# Fitting an antibody to an ArsR-type helix-turn-helix protein

A proline sits near the start of a helix on the target, an HTH ArsR-type domain-containing protein from the Terrabacteria group. With a nearby leucine and methionine, it forms a nonpolar patch bordered by arginines.

Target sequence: MTRPTGDDLVEVLAALANPLRLRIVATLAGGRDYVSHLAREIGISRPLLHMHLQRLEAAGLVVGTLELSADGKAMKYYEVAEFDVRLTASTLAEAAQTLTDPEKGPGRKERS

Starting antibody Fv: VH: QITLKESGPTLVKPTQTLTLTCTVSGFSVRTSIVHWIRQPPGKALEWLGVINDEGDKFYNAAFMSRLTITKDNSKNQVVLTMNNMDPVDTATYYCARDFLYKSYFDYWGQGTLVTVSS VL: DIQMTQSPSSLSASVGDRVTITCKASQDIDGGLAWYQQKPGKAPKLLIYDASTRFTGVPDRFSGSGYGTDFTFTISSLQPEDIATYFCQQADGNPWTFGQGTKLEIK

Predicted starting complex, target first:
Amino acid sequence: MTRPTGDDLVEVLAALANPLRLRIVATLAGGRDYVSHLAREIGISRPLLHMHLQRLEAAGLVVGTLELSADGKAMKYYEVAEFDVRLTASTLAEAAQTLTDPEKGPGRKERS
Amino acid sequence: QITLKESGPTLVKPTQTLTLTCTVSGFSVRTSIVHWIRQPPGKALEWLGVINDEGDKFYNAAFMSRLTITKDNSKNQVVLTMNNMDPVDTATYYCARDFLYKSYFDYWGQGTLVTVSS
Amino acid sequence: DIQMTQSPSSLSASVGDRVTITCKASQDIDGGLAWYQQKPGKAPKLLIYDASTRFTGVPDRFSGSGYGTDFTFTISSLQPEDIATYFCQQADGNPWTFGQGTKLEIK
């Protein structure tokens, strides 16, 4: 993702507007990781980490994959998605041209 | 001083909707994670659900079809709504603060006993 | 759901005794376990988190150990004010689940 629509850009910025989510992305930039180890690295519980990973994945910033370990245990891995978004006055003006006219309420447009 | 207090009806008839309010003091629900947990008489605690600092919700699958948790940052309150109450839902209901995002519960309200009976 | 099984369900002990309670998880939870004290008619109080770390203000006679599925809670020298129900809680999986409790009595 390099040229998001205005609506997609808003979702990306909202997903990154949290210090914990910045730390999660920074940790994953150093290499893919499985959820239980990532939770220990960040210092939060696995289920609460999952809430943050869901927000990041919905914004297209990380990708989760299920894999089997050597002993047959299902493990969820995450890695940063390929994105390179440039924030300048001109790129913001370009993105704004594709903004839709949202109805009221946060999260009213869902991706899936 | 950190406090949580549950308020709402103590007697509810079967099929009715229960609404409980957790009012907190000494910390802000804007920047905290608050859970709802109940304890049936003489039984283990049961986790019901959580609302995080950003308003995201996570529910126990056993209750999610009839459970709603909301919050009001300006009133420093978290609200539990539970539809279609049944006598098996008789329990003491607690709200509790998440300790450092680790999902341990460092401060609890005093609890409110809700009896579901005709 | 992760089932938490405590042993024993009740225990009688004298002041000064060493008390040990165990908690077993139905699957590996690493060190994601807490211990609580609950007195009759009161809310639980957090004693131990991350299996072995004492919460702020908790006396050092309370301790916890374990990793994976098998966990132990110990009171090194029972005091009169320690009479309560004690239970574990796992923090590793949704839903968060609790042990059924161990009722600790005098004698």

Every structure here is predicted, and every binding outcome is computed from those models rather than measured. Antibody residues carry HC or LC, for heavy or light chain, and all others belong to the target. Numbering is sequential along each chain.

## The nonpolar patch

HC Ile33 rests against target Leu48. How does predicted affinity change with HC Ile33Val?

It rises, and this candidate becomes the baseline, the design to beat. Valine still meets Leu48, while HC Phe58 gains contact with Gln54. The shorter side chain may let neighboring loops settle more comfortably.

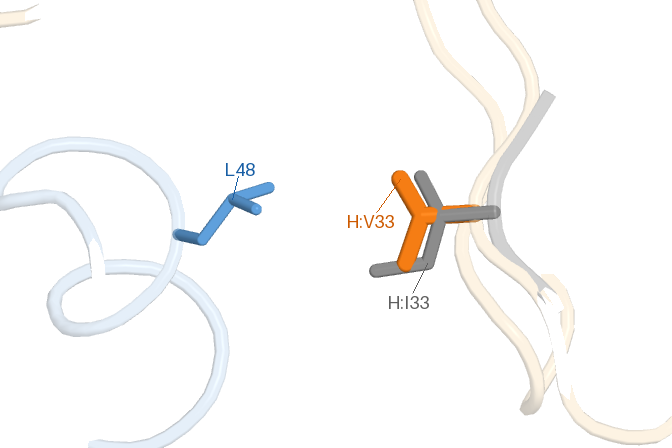
HC Ile33Val beside Leu48, with the old side chain gray, the new one orange and target residues blue. Each close-up shows one of several predicted models, with close polar atoms joined by dashes; the text goes by what most predictions agree on, which may be fewer bonds.

## The loops around the patch

HC Asp53 grazes Asn18, while LC Asp92 makes a salt bridge and a backbone hydrogen bond with Arg46. Would HC Asp53Thr with LC Asp92Glu make a stronger or weaker candidate?

Far weaker, the prediction suggests. No reliable pose emerges, so the loss cannot be traced to either replacement.

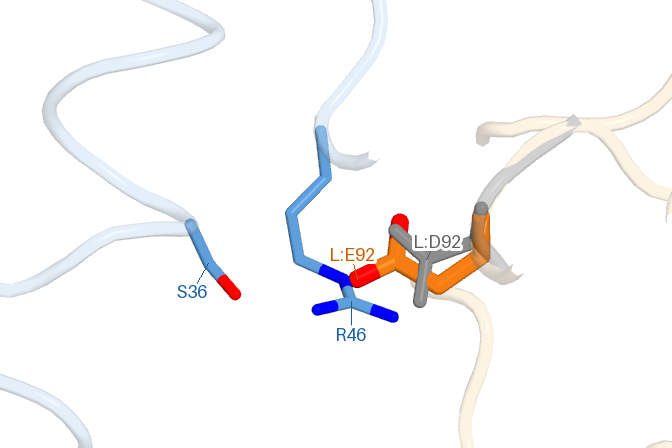
LC Asp92Glu overlaid on the baseline pose, near Ser36 and Arg46.

HC Asp98 lightly touches Leu48, and HC Lys102 brushes Gly43 and Ser45. What is the verdict on HC Asp98Met with HC Lys102Tyr?

Strongly detrimental in the model, which cannot place the antibody with confidence. Two charges disappear together, but such faint contacts do not explain the result.

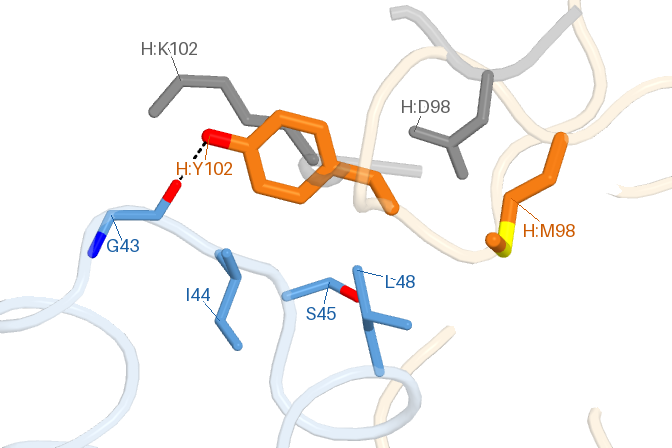
HC Asp98Met and HC Lys102Tyr with Gly43, Ile44, Ser45 and Leu48.

## The arginine rim and the serine loop

HC Glu54 hydrogen-bonds to Asn18, forms a salt bridge with Arg21 and lies against Arg55. HC Tyr101 leans on Ile44 and pairs its backbone with that of Ser45. Which way do HC Glu54Asp and HC Tyr101Trp shift affinity?

Downward; predicted affinity drops steeply. Aspartate keeps both polar links but loses the Arg55 packing. Tryptophan adds Leu20 and Leu48 to the old contacts, while HC Val33 loses Leu48. The larger ring may displace useful packing, or the shorter acid may fit less well.

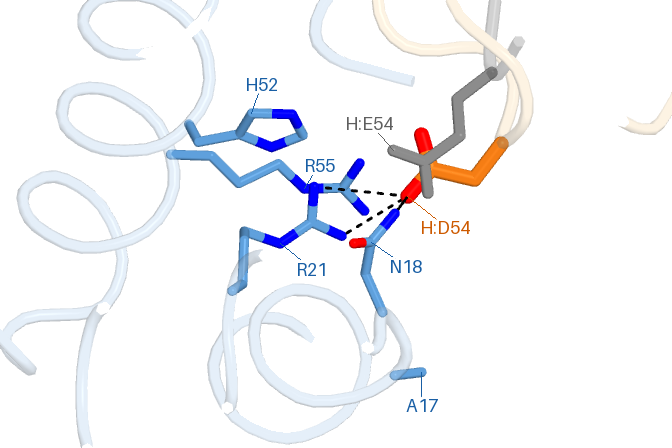
HC Glu54Asp among Asn18, Arg21, His52 and Arg55.

LC Asp30 forms a salt bridge with Arg40. Is LC Asp30Tyr a gain-of-affinity replacement?

No, predicted affinity is about unchanged, and the baseline stays. Tyrosine lies against Ser36 and Arg40, perhaps repaying the lost charge pair with packing.

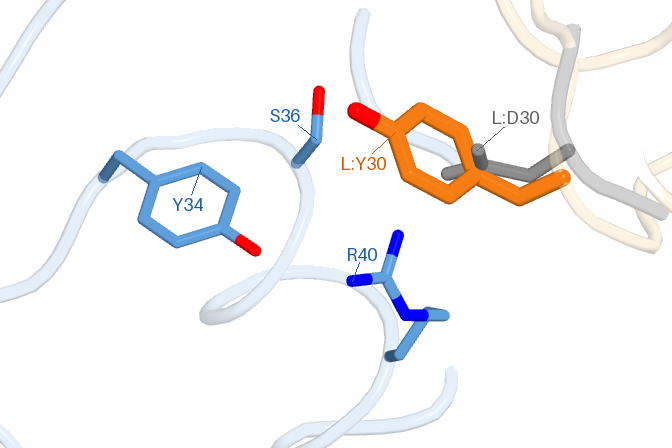
LC Asp30Tyr near Tyr34, Ser36 and Arg40.

HC Asp56 pairs with the charge of Arg55, and HC Tyr101 holds Ile44 and Ser45. What happens to predicted affinity with HC Asp56Leu and HC Tyr101Lys?

It falls sharply, leaving no dependable pose. Removing an acid and adding a positive charge could both be costly at this arginine-rich site.

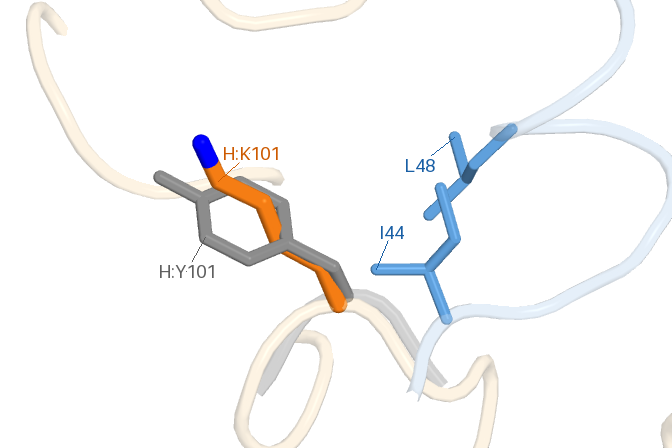
HC Tyr101Lys beside Ile44 and Leu48.

## Close quarters along the site

HC Val50 just reaches Met51, and LC Asn94 sits against Pro47. Would HC Val50Tyr with LC Asn94Leu bind more strongly or more weakly?

Much more weakly, by prediction, with no trustworthy pose. Tyrosine may crowd the patch, though the pair leaves individual effects unresolved.

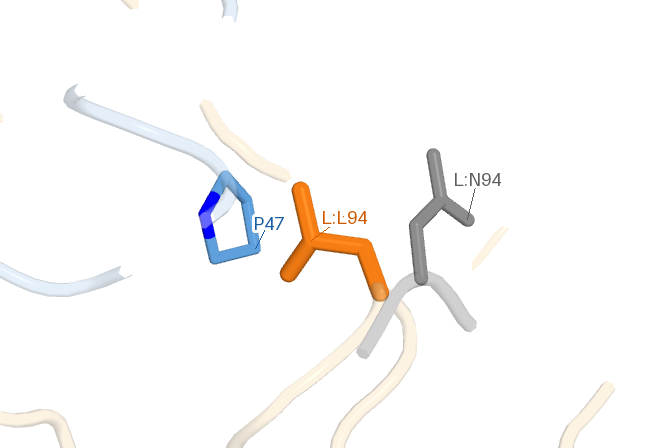
LC Asn94Leu next to Pro47.

Return to HC Glu54, which engages Asn18, Arg21 and Arg55. What is the verdict on HC Glu54Gln alone?

Severely detrimental to modelled binding, and no convincing complex forms. Glutamine has nearly the same shape but no charge, so the Arg21 salt bridge probably matters.

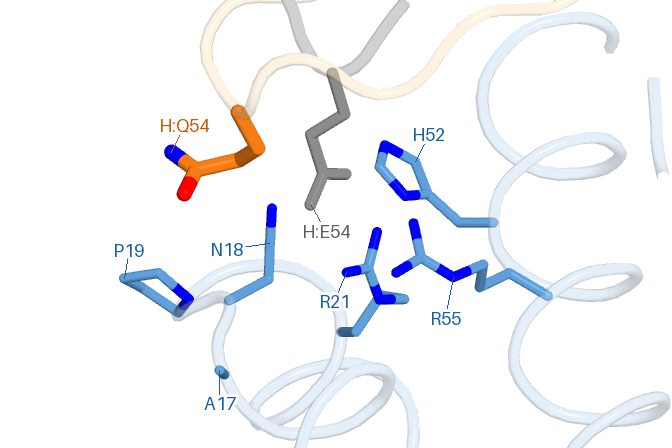
HC Glu54Gln with Asn18, Arg21 and Arg55 among its neighbors.

HC Ser103 hydrogen-bonds to Ser45. In which direction does HC Ser103Met move affinity?

Downward; expected affinity drops a long way, and the pose becomes uncertain. Methionine lacks the hydroxyl and is probably too long for this space.

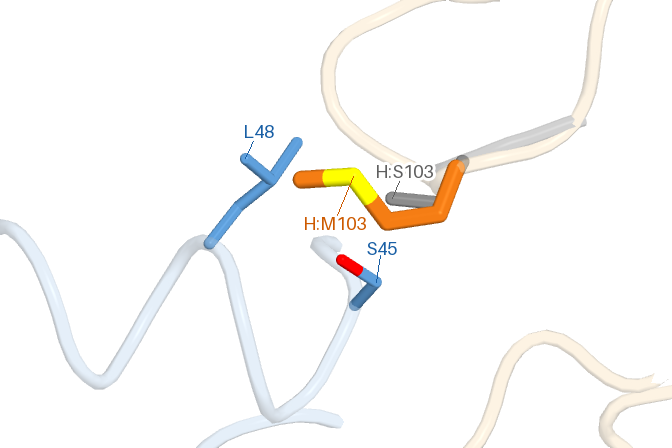
HC Ser103Met overlaid on the baseline pose, beside Ser45 and Leu48.

LC Ala91 skims Ser45 and Pro47. Does LC Ala91Val gain affinity?

No, it greatly reduces predicted affinity. Valine finds no stable contact and the antibody shifts, separating HC Phe58 from Gln54 and LC Trp96 from Leu48. There may be no room for a branched side chain.

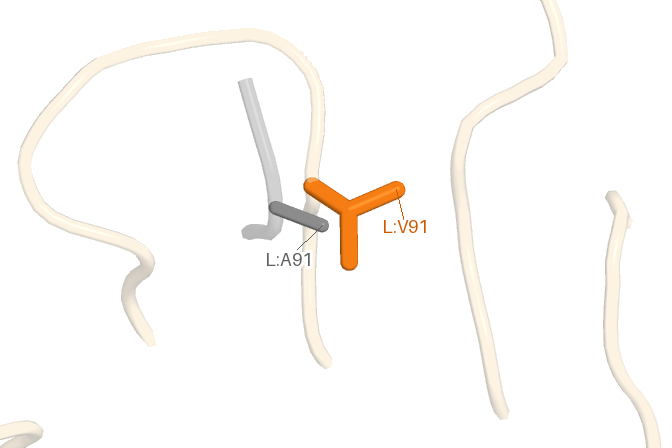
LC Ala91Val, with no target residue near enough to draw.

## The third loops and their neighbors

LC Asp92 engages Arg46, while LC Trp96 covers Pro47 and Leu48. How does predicted affinity respond to LC Asp92Tyr with LC Trp96Pro?

It rises, and both replacements enter the baseline. Tyrosine rests on Arg40 and hydrogen-bonds to it, while the new proline only grazes Pro47. In the shifted pose, HC Trp47 meets Pro47, HC Val50 meets Met51 and HC Tyr101 reaches Leu48, although HC Phe58 leaves Gln54. Removing the bulky ring may let the heavy chain close onto the patch, but this candidate alone cannot divide the credit.

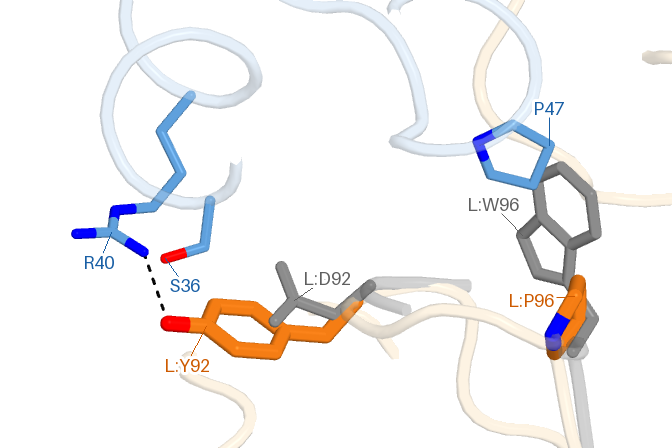
LC Asp92Tyr and LC Trp96Pro near Ser36, Arg40 and Pro47, with the earlier binder overlaid on the candidate's pose.

HC Asp98 still makes only glancing contact with Leu48. Would HC Asp98Met by itself give a stronger or weaker candidate?

Far weaker, it seems from the model, which finds no reliable pose. This replacement could therefore account for the earlier loss alongside HC Lys102Tyr. Target contacts offer no explanation; the aspartate may support its own loop.

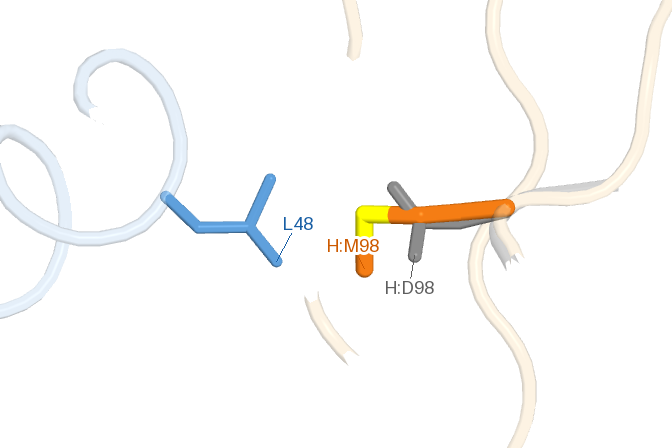
HC Asp98Met overlaid on the baseline pose, near Leu48.

LC Asp30 forms a salt bridge with Arg40, which LC Tyr92 also holds. What is the verdict on swapping them through LC Asp30Tyr and LC Tyr92Asp?

Beneficial, by prediction, and the swap becomes the baseline. LC Tyr30 lies against Arg40, and the restored LC Asp92 now pairs with Arg40 instead of Arg46. The arginine keeps a ring and an acid as partners, apparently better arranged for this pose.

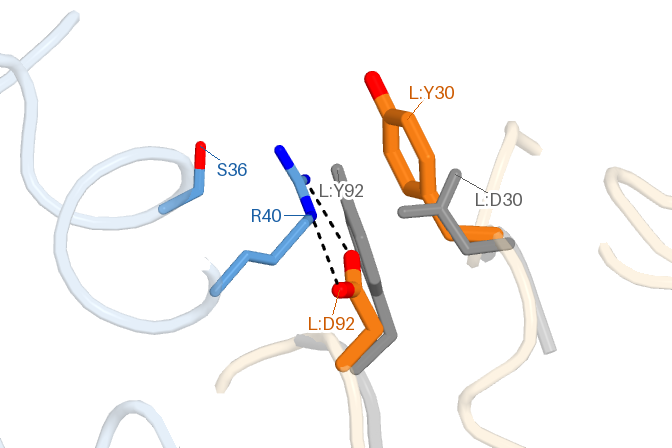
LC Asp30Tyr and LC Tyr92Asp around Ser36 and Arg40.

## Across the patch and rim

HC Val50 now presses on Met51, and LC Asn94 on Arg46. Which way do HC Val50Met and LC Asn94Phe push affinity?

Downward; modelled affinity drops. Methionine keeps the Met51 contact, phenylalanine meets Pro47 and Leu48, and the pose moves. HC Glu54 trades its backbone hydrogen bond with Arg55 for a salt bridge, and LC Asp92 regains Arg46. However, HC Trp47 loses Pro47 and HC Asn52 loses Met51, which may outweigh those gains.

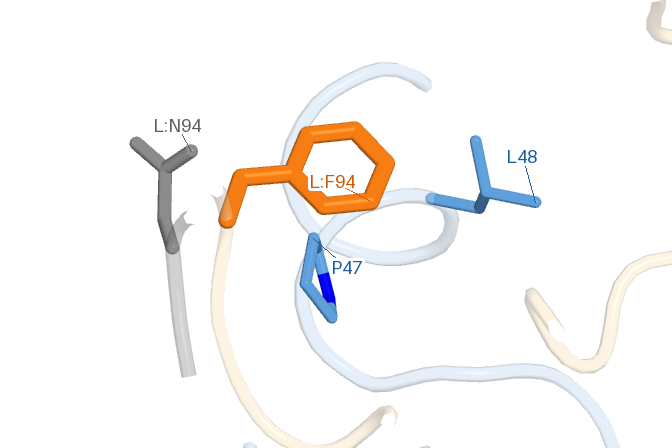
LC Asn94Phe beside Pro47 and Leu48, with the earlier binder overlaid on the candidate's pose.

HC Glu54 links Arg21 and Arg55, while HC Tyr101 touches Ile44, Ser45 and Leu48. Do HC Glu54Met and HC Tyr101Val improve affinity?

No, they sharply reduce predicted affinity, and no credible pose remains. The missing charge echoes HC Glu54Gln, and losing the aromatic ring may add to the cost.

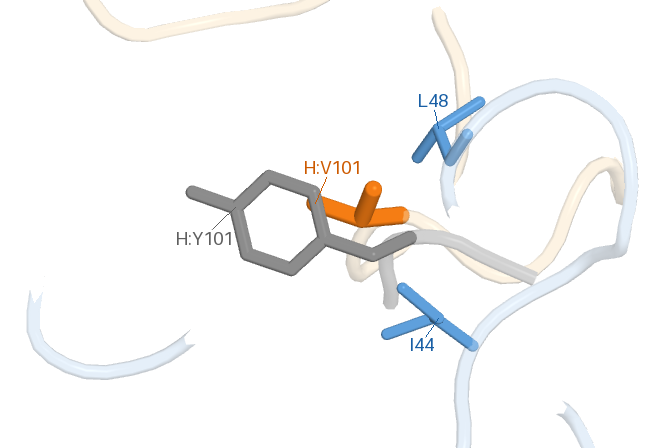
HC Tyr101Val overlaid on the baseline pose, beside Ile44 and Leu48.

## The whole interface

The best candidate carries HC Ile33Val, LC Asp30Tyr and LC Trp96Pro, and its predicted binding is far better than the start's. Only LC Trp96Pro separates it from the neutral LC Asp30Tyr candidate, which suggests that proline helps in this setting.

Its sequence: VH: QITLKESGPTLVKPTQTLTLTCTVSGFSVRTSVVHWIRQPPGKALEWLGVINDEGDKFYNAAFMSRLTITKDNSKNQVVLTMNNMDPVDTATYYCARDFLYKSYFDYWGQGTLVTVSS VL: DIQMTQSPSSLSASVGDRVTITCKASQDIYGGLAWYQQKPGKAPKLLIYDASTRFTGVPDRFSGSGYGTDFTFTISSLQPEDIATYFCQQADGNPPTFGQGTKLEIK

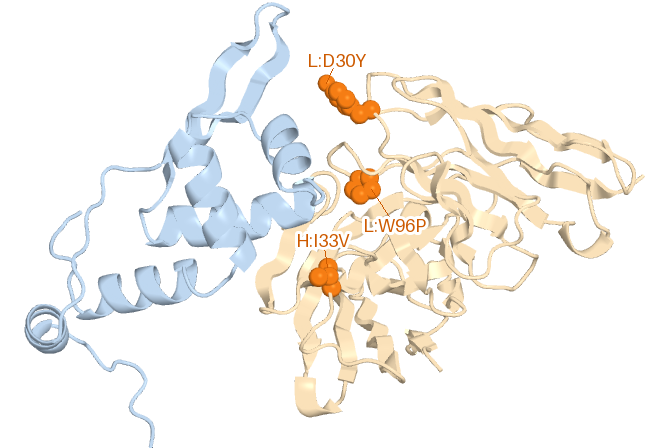
The final complex, with the target pale blue, the binder pale orange and side chains that differ from the start as orange spheres.

The predictions favor covering target Pro47, Leu48 and Met51 with compact HC Val33, HC Val50 and HC Asn52, alongside aromatic HC Trp47 and HC Phe58. HC Tyr101 and the small hydroxyl side chain of HC Ser103 hold the loop at Ile44 and Ser45. At the rim, they favor acids facing arginines: HC Glu54 for Arg21, HC Asp56 for Arg55, and LC Asp92 for Arg40, backed by the ring of LC Tyr30.

They disfavor neutralizing HC Glu54, putting methionine in place of HC Asp98, and enlarging HC Ser103 or LC Ala91. Near the patch, added bulk tends to fare poorly, while a smaller residue such as LC Pro96 appears to let its neighbors fit more closely.